# Mutating a minibinder against a putative tRNA methyltransferase

The target is a putative tRNA (adenine(37)-N6)-methyltransferase.

Target sequence: MNHESYAFKQIGVIRTRFTSQEGTPIQACMASEETGTVEVFPDYADGLLDIEGFSHLHLIYAFHGVGTGALRVKPYLDTVEHGIFATRAPKRPNPVGLSVVRLLAVRGNILEIAGVDMLDGTPLLDIKPYIPSLDTRDADRIGWYADRLRREGVVLADGRFDSKVER

Starting binder: SILKELIEELKKNGFKGSYYELLDLLEKYYEKAKSEGSTKEAEILAEVLDNFEIFQHPGLGLRILLKKYKKFVSQ

Modelled complex:
Amino acid sequence: MNHESYAFKQIGVIRTRFTSQEGTPIQACMASEETGTVEVFPDYADGLLDIEGFSHLHLIYAFHGVGTGALRVKPYLDTVEHGIFATRAPKRPNPVGLSVVRLLAVRGNILEIAGVDMLDGTPLLDIKPYIPSLDTRDADRIGWYADRLRREGVVLADGRFDSKVER
Amino acid sequence: SILKELIEELKKNGFKGSYYELLDLLEKYYEKAKSEGSTKEAEILAEVLDNFEIFQHPGLGLRILLKKYKKFVSQ
């Protein structure tokens, strides 16, 4: 039998101000709120022991919804396709997202975080501590993103780990 | 305008936190702008869609939409 599928448990929910129900999503985005919470479900909360010792965390989450991914994607502003693995696009074989956030506080099973840019209600799959000596590399080539990041503005250029303050 | 209709729909209905639901809405208005020959609005929506799909930044994409809409309607 084919064993190419793996089931992963949702361990929590990411809550942000990017929501359809508690206000207009447009107004939430205008407020530039970059804080949110991670709620870890009670069944997994014991895994948070010592988490407060880390200032930054990797969040692994799902781009939730229904959809079949593709192996190629063409940016809307370009005429050139890229392989899906050379992109961060959500419509991929496994629609998993990866972000680094700042941990502000721990309140039981609730983590207060900053540097979020996920939709409210995003399913959390895992947390790992961010450790610079393990996670940081001196990338000298970033492929086709080099040209696109220069065009997309300062927020992308600055915001690897923290909330951005535009002045 | 196409952008005004989109923004009013987002204010009225929002999205349910589903990534695909929001993308489908943005794609709908992008295709509408293209079909109506609204080239400037189509370019703005393409930039917004790229932030959602290529850069994984839905919040930034929506901020770009609002910023560009404000400039668009003030001209």

Every structure and effect described here is computed, not measured.

## Aspartate 50 to leucine, proline 58 to isoleucine

What do two hydrophobic replacements do to the starting binder?

Prediction: Computed affinity is about the same, and the starting design stays. Asp50 hydrogen-bonds to the backbone of target Tyr76 and Leu77 and forms a salt bridge with target Arg148. Leucine can do neither, while Ile58 keeps proline's contact with target Leu119. The contacts don't explain why the lost bonds cost so little.

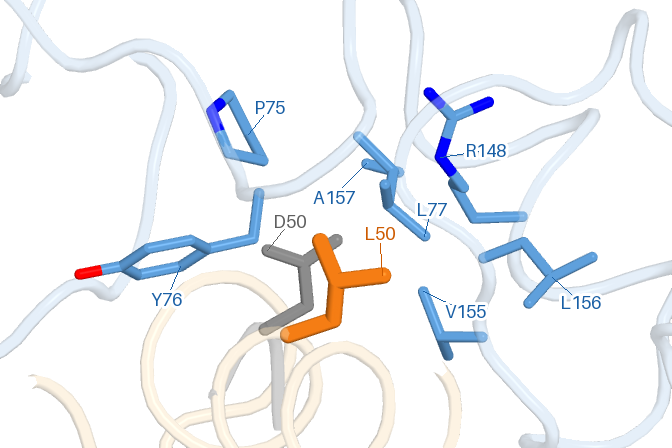
Aspartate 50 to leucine near target Tyr76, Leu77 and Arg148, with the old side chain gray, the new one orange and target residues blue. In every panel, a dashed line is a polar contact in that particular model; the discussion ignores those that don't recur across predictions.

## Tyrosine 20 to tryptophan, leucine 49 to proline

How do a larger ring and a proline fare?

Prediction: The calculation disfavors this mutant, and it is dropped. Tyr20 lies against target residues 65 to 67 and Lys91, and Leu49 against target Tyr76, but the mutant cannot be placed reliably. Proline may disrupt the binder's third helix, or tryptophan may be too bulky.

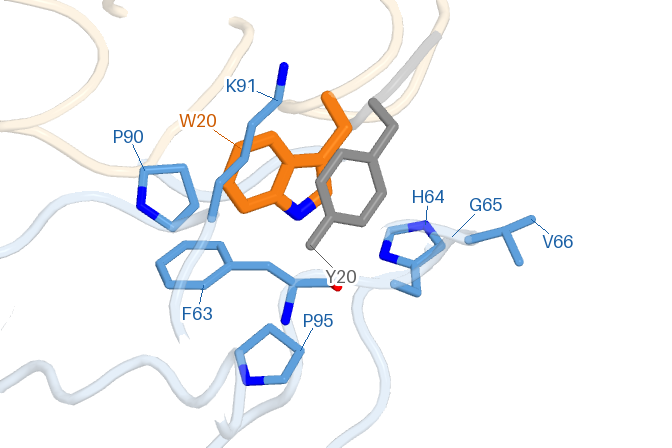
Tyrosine 20 to tryptophan, overlaid on the earlier pose near target Gly65, Val66 and Lys91.

## Asparagine 51 to aspartate, phenylalanine 55 to leucine

What if the third helix gains a charge and loses a ring?

Prediction: Modelled binding is essentially unchanged, and neither mutation is kept. Phe55 rests against target Tyr145, Arg148 and Leu149, whereas leucine only grazes Leu149. Asp51 sits near the similarly charged target Glu152. Both look costly, so the contacts leave the result unexplained.

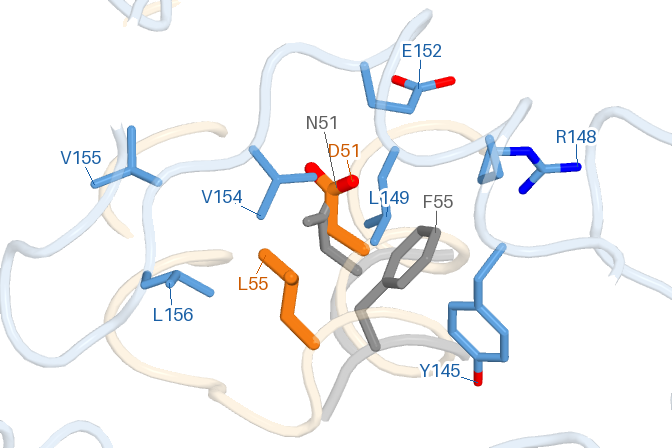
Phenylalanine 55 to leucine and asparagine 51 to aspartate, near target Tyr145, Leu149 and Glu152.

## Tyrosine 20 to valine, glycine 59 to leucine

What happens when one side chain shrinks and another grows?

Prediction: The pair is predicted to improve binding and gives the best design so far. Val20 keeps only the contacts with target Gly65 and Val66. Leu59, in the fourth helix, retains glycine's backbone hydrogen bond to target Asp117 and adds packing against that residue and target Phe18. Covering this aromatic ring plausibly helps, though neither mutation is tested alone.

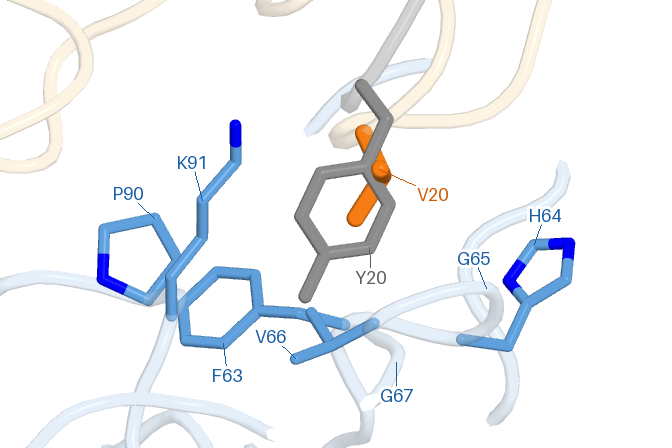
Tyrosine 20 to valine, beside target Gly65, Val66 and Lys91.

## Alanine 46 to valine, proline 58 to glutamate

How does the binder respond to a branched side chain and a new acid?

Prediction: Predicted affinity is lower than for the best design so far, so both are discarded. Val46 touches target Tyr76 and Leu77, as alanine does. Glu58 stays against target Leu119 but trades target Asp117 for Phe63. The contacts offer no clear cause, though valine is less suited to a helix than alanine.

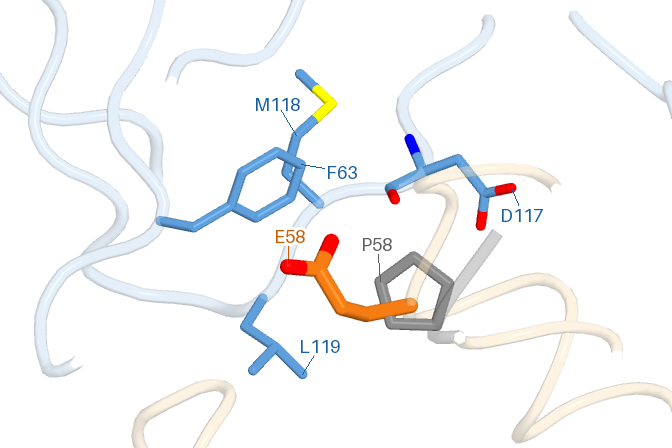
Proline 58 to glutamate, near target Phe63, Asp117 and Leu119.

## Glutamate 43 to valine, glutamate 47 to isoleucine

What if two acids on the third helix become hydrophobic?

Prediction: This is predicted to impair binding and is not kept. Val43 reaches target Val165, while Ile47 adds target Phe161 and removes a negative charge near target Glu152. However, the binder shifts, and its Asp24 and Glu27 lose their salt bridges to target Lys91. The rearrangement may outweigh the new packing.

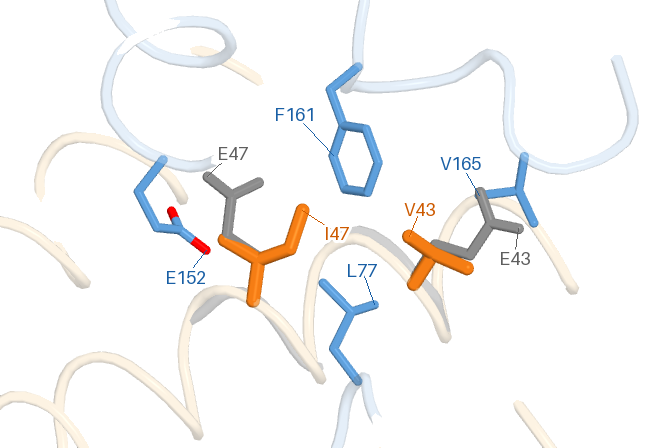
Glutamate 47 to isoleucine and glutamate 43 to valine near target Leu77, Phe161 and Val165, with the old binder overlaid on the new pose.

## Glutamate 27 to isoleucine, proline 58 to glutamate, lysine 67 to arginine

How does Glu58 fare with different partners?

Prediction: The calculation favors this mutant, and all three mutations carry forward. Glu58 hydrogen-bonds to the backbone of target Leu119 and, through its own backbone, to target Asp117. Where lysine has no stable contact, Arg67 meets target Gln27 and forms a salt bridge with target Glu166. These gains may offset Ile27 giving up glutamate's bonds to target Tyr76 and Lys91.

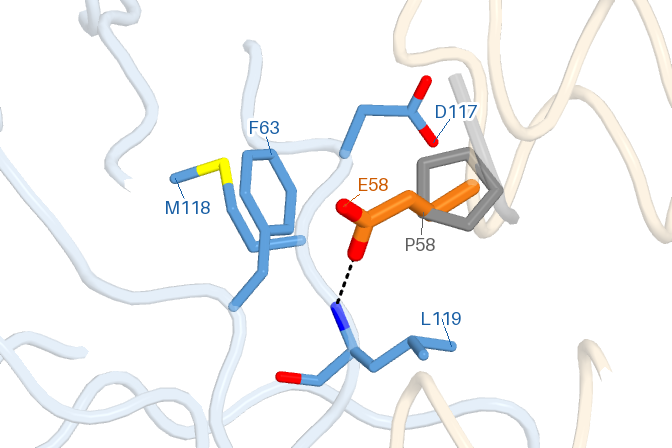
Proline 58 to glutamate, beside target Asp117, Met118 and Leu119.

## Leucine 23 to arginine, phenylalanine 55 to alanine

What comes of adding a positive charge and cutting a ring back to a methyl group?

Prediction: Computed affinity falls, and the mutant is set aside. Ala55 loses the ring's packing against the target helix bearing Tyr145 and Arg148, and the binder moves. Arg23, like leucine, only brushes the target, so the gap at position 55 is a plausible cause.

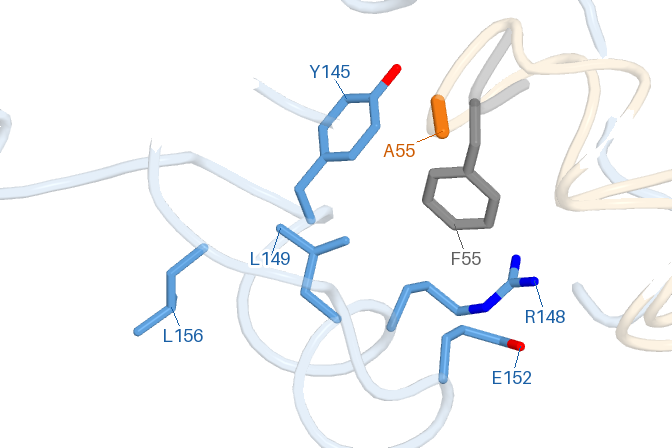
Phenylalanine 55 to alanine, facing target Tyr145, Arg148 and Leu149.

## Aspartate 50 to serine, arginine 67 to glutamate

What if one charge is removed and another reversed?

Prediction: The mutant is disfavored by the calculation and dropped. In a shifted pose, Ser50 hydrogen-bonds to target Glu152 instead of holding target Tyr76, Leu77 and Arg148. Glu67 loses arginine's salt bridge to target Glu166. Since an earlier mutant tolerates losing Asp50, the charge reversal may contribute.

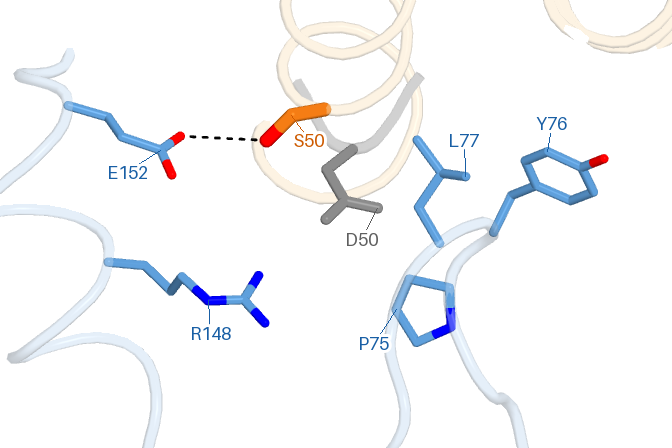
Aspartate 50 to serine, near target Tyr76, Arg148 and Glu152.

## Phenylalanine 55 to methionine, arginine 63 to glycine

How do two flexible residues affect the interface?

Prediction: Predicted affinity holds about level, and the best design so far stands. Met55 still lies against target Tyr145 and Arg148, suggesting that a long hydrophobic chain can substitute for the ring. Gly63 gives up a salt bridge to target Glu34, with no evident net cost for the pair.

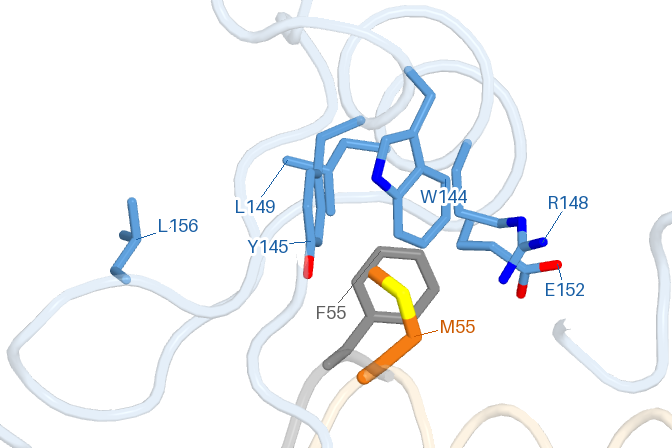
Phenylalanine 55 to methionine, beside target Trp144, Tyr145 and Arg148.

## Phenylalanine 55 to histidine, glutamate 58 to arginine

What about a polar ring together with a charge reversal?

Prediction: These mutations are predicted to impair binding, and neither stays. His55 keeps target Tyr145 and Arg148 and hydrogen-bonds to target Glu152. Arg58 loses glutamate's bond to the backbone of target Leu119, probably because its side chain cannot accept a hydrogen bond. The binder also shifts, and its Leu59 loses a backbone bond to target Asp117.

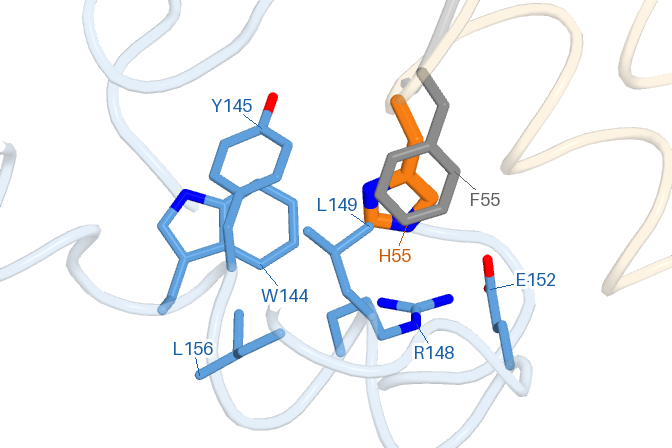
Phenylalanine 55 to histidine, near target Tyr145, Arg148 and Glu152.

## Phenylalanine 52 to alanine, arginine 63 to lysine

What follows from removing a different ring and exchanging basic residues?

Prediction: Modelled affinity is lower, so the mutant is discarded. Lys63 preserves the salt bridge to target Glu34 but not the packing against target Phe18 and Met30. Ala52 cannot reach target Leu119, and the pose changes. Because glycine at 63 is tolerated in another mutant, losing Phe52 is the likelier cause.

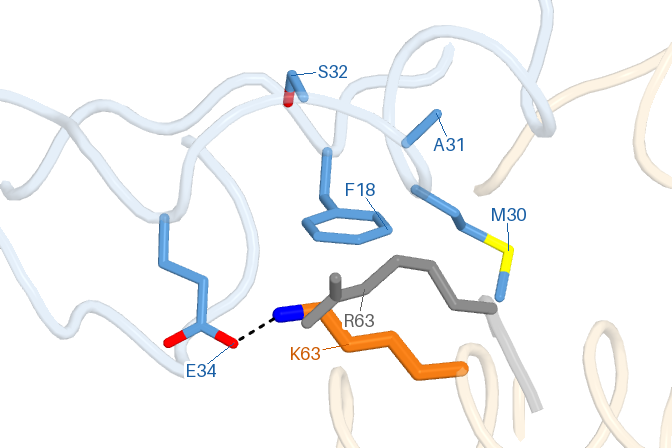
Arginine 63 to lysine, near target Phe18, Met30 and Glu34.

## Phenylalanine 15 to tyrosine, leucine 59 to alanine

What happens when two binder residues touching target Phe18 change together?

Prediction: Predicted affinity is far lower, and both are rejected. Tyr15, in a loop, adds contacts with target Ser20, Pro25 and Leu119. Ala59 still touches Phe18 but loses target Thr16 and a backbone bond to target Asp117. Together with the earlier gain involving Leu59, this suggests that hydrophobic bulk matters here, though Tyr15 may share responsibility.

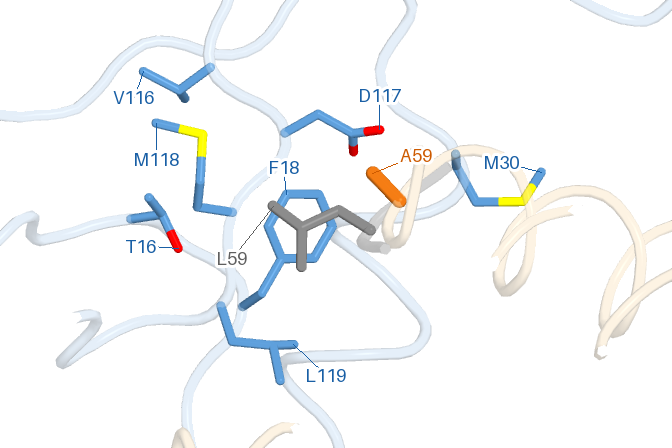
Leucine 59 to alanine, beside target Thr16, Phe18 and Asp117.

## Isoleucine 27 to leucine, glutamate 53 to proline

What is the effect of changing two residues that only skim the target?

Prediction: The calculation strongly disfavors the mutant, which is dropped. Ile27 and Glu53 both sit near target Tyr76 and Lys91, but their replacements yield no trustworthy pose. Proline lacks the backbone hydrogen a helix needs, so distortion of the third helix is a reasonable guess.

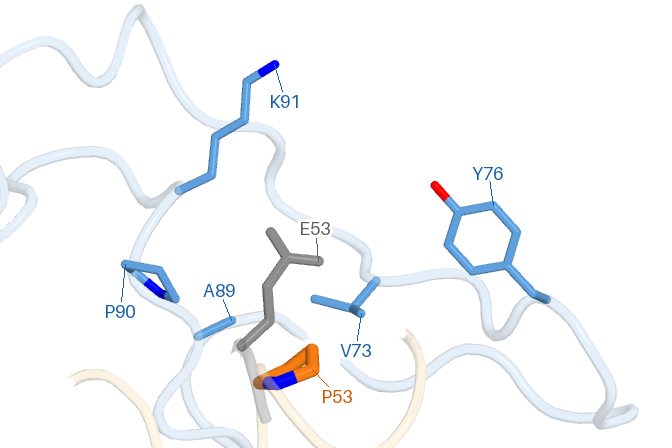
Glutamate 53 to proline, near target Tyr76, Ala89 and Pro90.

## Glutamine 56 to valine, histidine 57 to leucine

What if the loop between the binder's third and fourth helices turns hydrophobic?

Prediction: Predicted affinity is higher, making this the best design so far. Val56 gives up hydrogen bonds to target Tyr61 and Arg88 but still sits against target Phe63 and Arg88. Leu57, like histidine, makes little contact. Burying polar groups here may cost more than their bonds repay, although the contacts don't settle it.

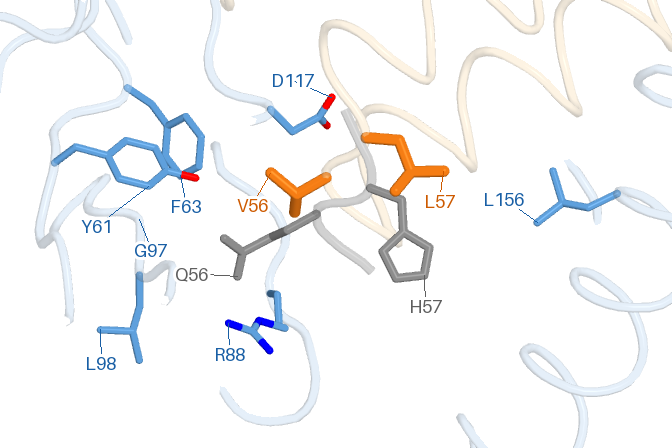
Glutamine 56 to valine and histidine 57 to leucine, near target Phe63, Arg88 and Asp117.

## Aspartate 50 to methionine, arginine 67 to tryptophan

How do large hydrophobic residues fare at these two charged positions?

Prediction: They are predicted to impair binding severely and are not kept. Methionine cannot reproduce Asp50's bonds to target Tyr76, Leu77 and Arg148, and tryptophan may fit poorly where Arg67 meets target Ile26. Without a dependable pose, both explanations are tentative.

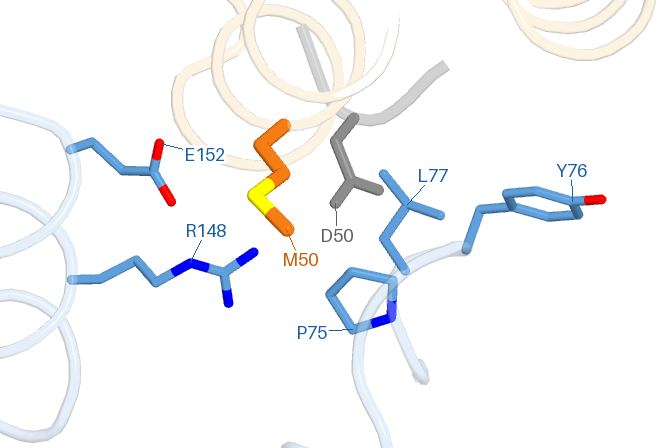
Aspartate 50 to methionine, near target Tyr76, Leu77 and Arg148.

## Serine 18 to threonine, glycine 61 to alanine

What do two added methyl groups do?

Prediction: The mutant is favored by the calculation and kept. Thr18, like serine, only grazes target Leu119, and position 61 has no lasting target contact before or after. Elsewhere, binder Phe52 regains target Leu119 and binder Glu53 hydrogen-bonds to target Tyr76. The effect may be indirect, perhaps through alanine steadying the fourth helix.

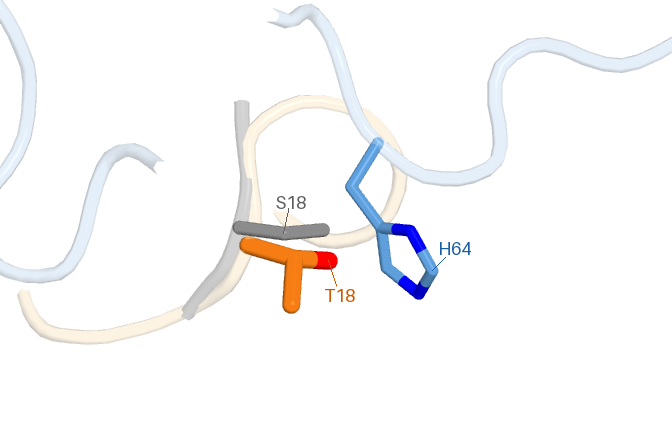
Serine 18 to threonine, near target His64.

## The final design and what this target wants

That last mutant is the best overall, with far higher predicted affinity than the start and a confidently modelled interface. It carries Thr18, Val20, Ile27, Val56, Leu57, Glu58, Leu59, Ala61 and Arg67.

Final binder: SILKELIEELKKNGFKGTYVELLDLLIKYYEKAKSEGSTKEAEILAEVLDNFEIFVLELLALRILLRKYKKFVSQ

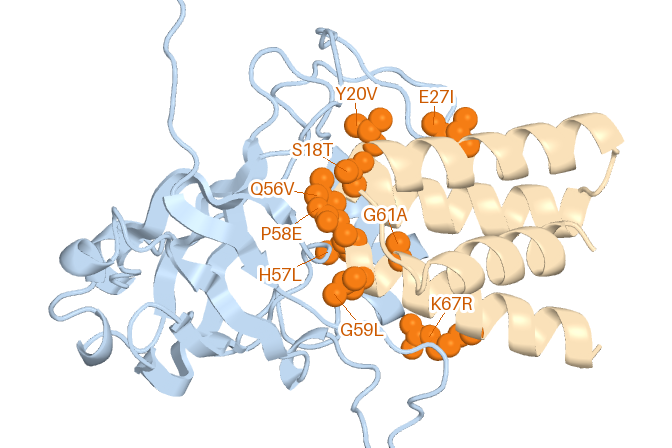
The final complex, with the target pale blue, the binder pale orange and side chains that differ from the start as orange spheres.

The predictions favor hydrophobic packing alongside backbone hydrogen bonds around target Phe18 and the target loop from Asp117 to Leu119. On the binder, that means leucine's bulk at 59 and a hydrogen-bond acceptor such as glutamate at 58, with Tyr19, Leu22 and Phe52 also covering target Leu119. Nonpolar residues are favored at binder positions 56 and 57, and valine suffices at 20.

On the binder's third helix, position 55 suits a sizeable hydrophobic residue facing target Tyr145 and Arg148: phenylalanine, leucine or methionine. Aspartate is the safest choice at 50, where it matches target Arg148 and the backbone of target Tyr76 and Leu77, although one mutant tolerates leucine.

The calculation disfavors mutants with proline in that helix, hydrophobic residues at both 43 and 47, alanine at 52, 55 or 59, or a reversed charge at 58 or 67. Because every mutation arrives with at least one other, each of these preferences remains an inference.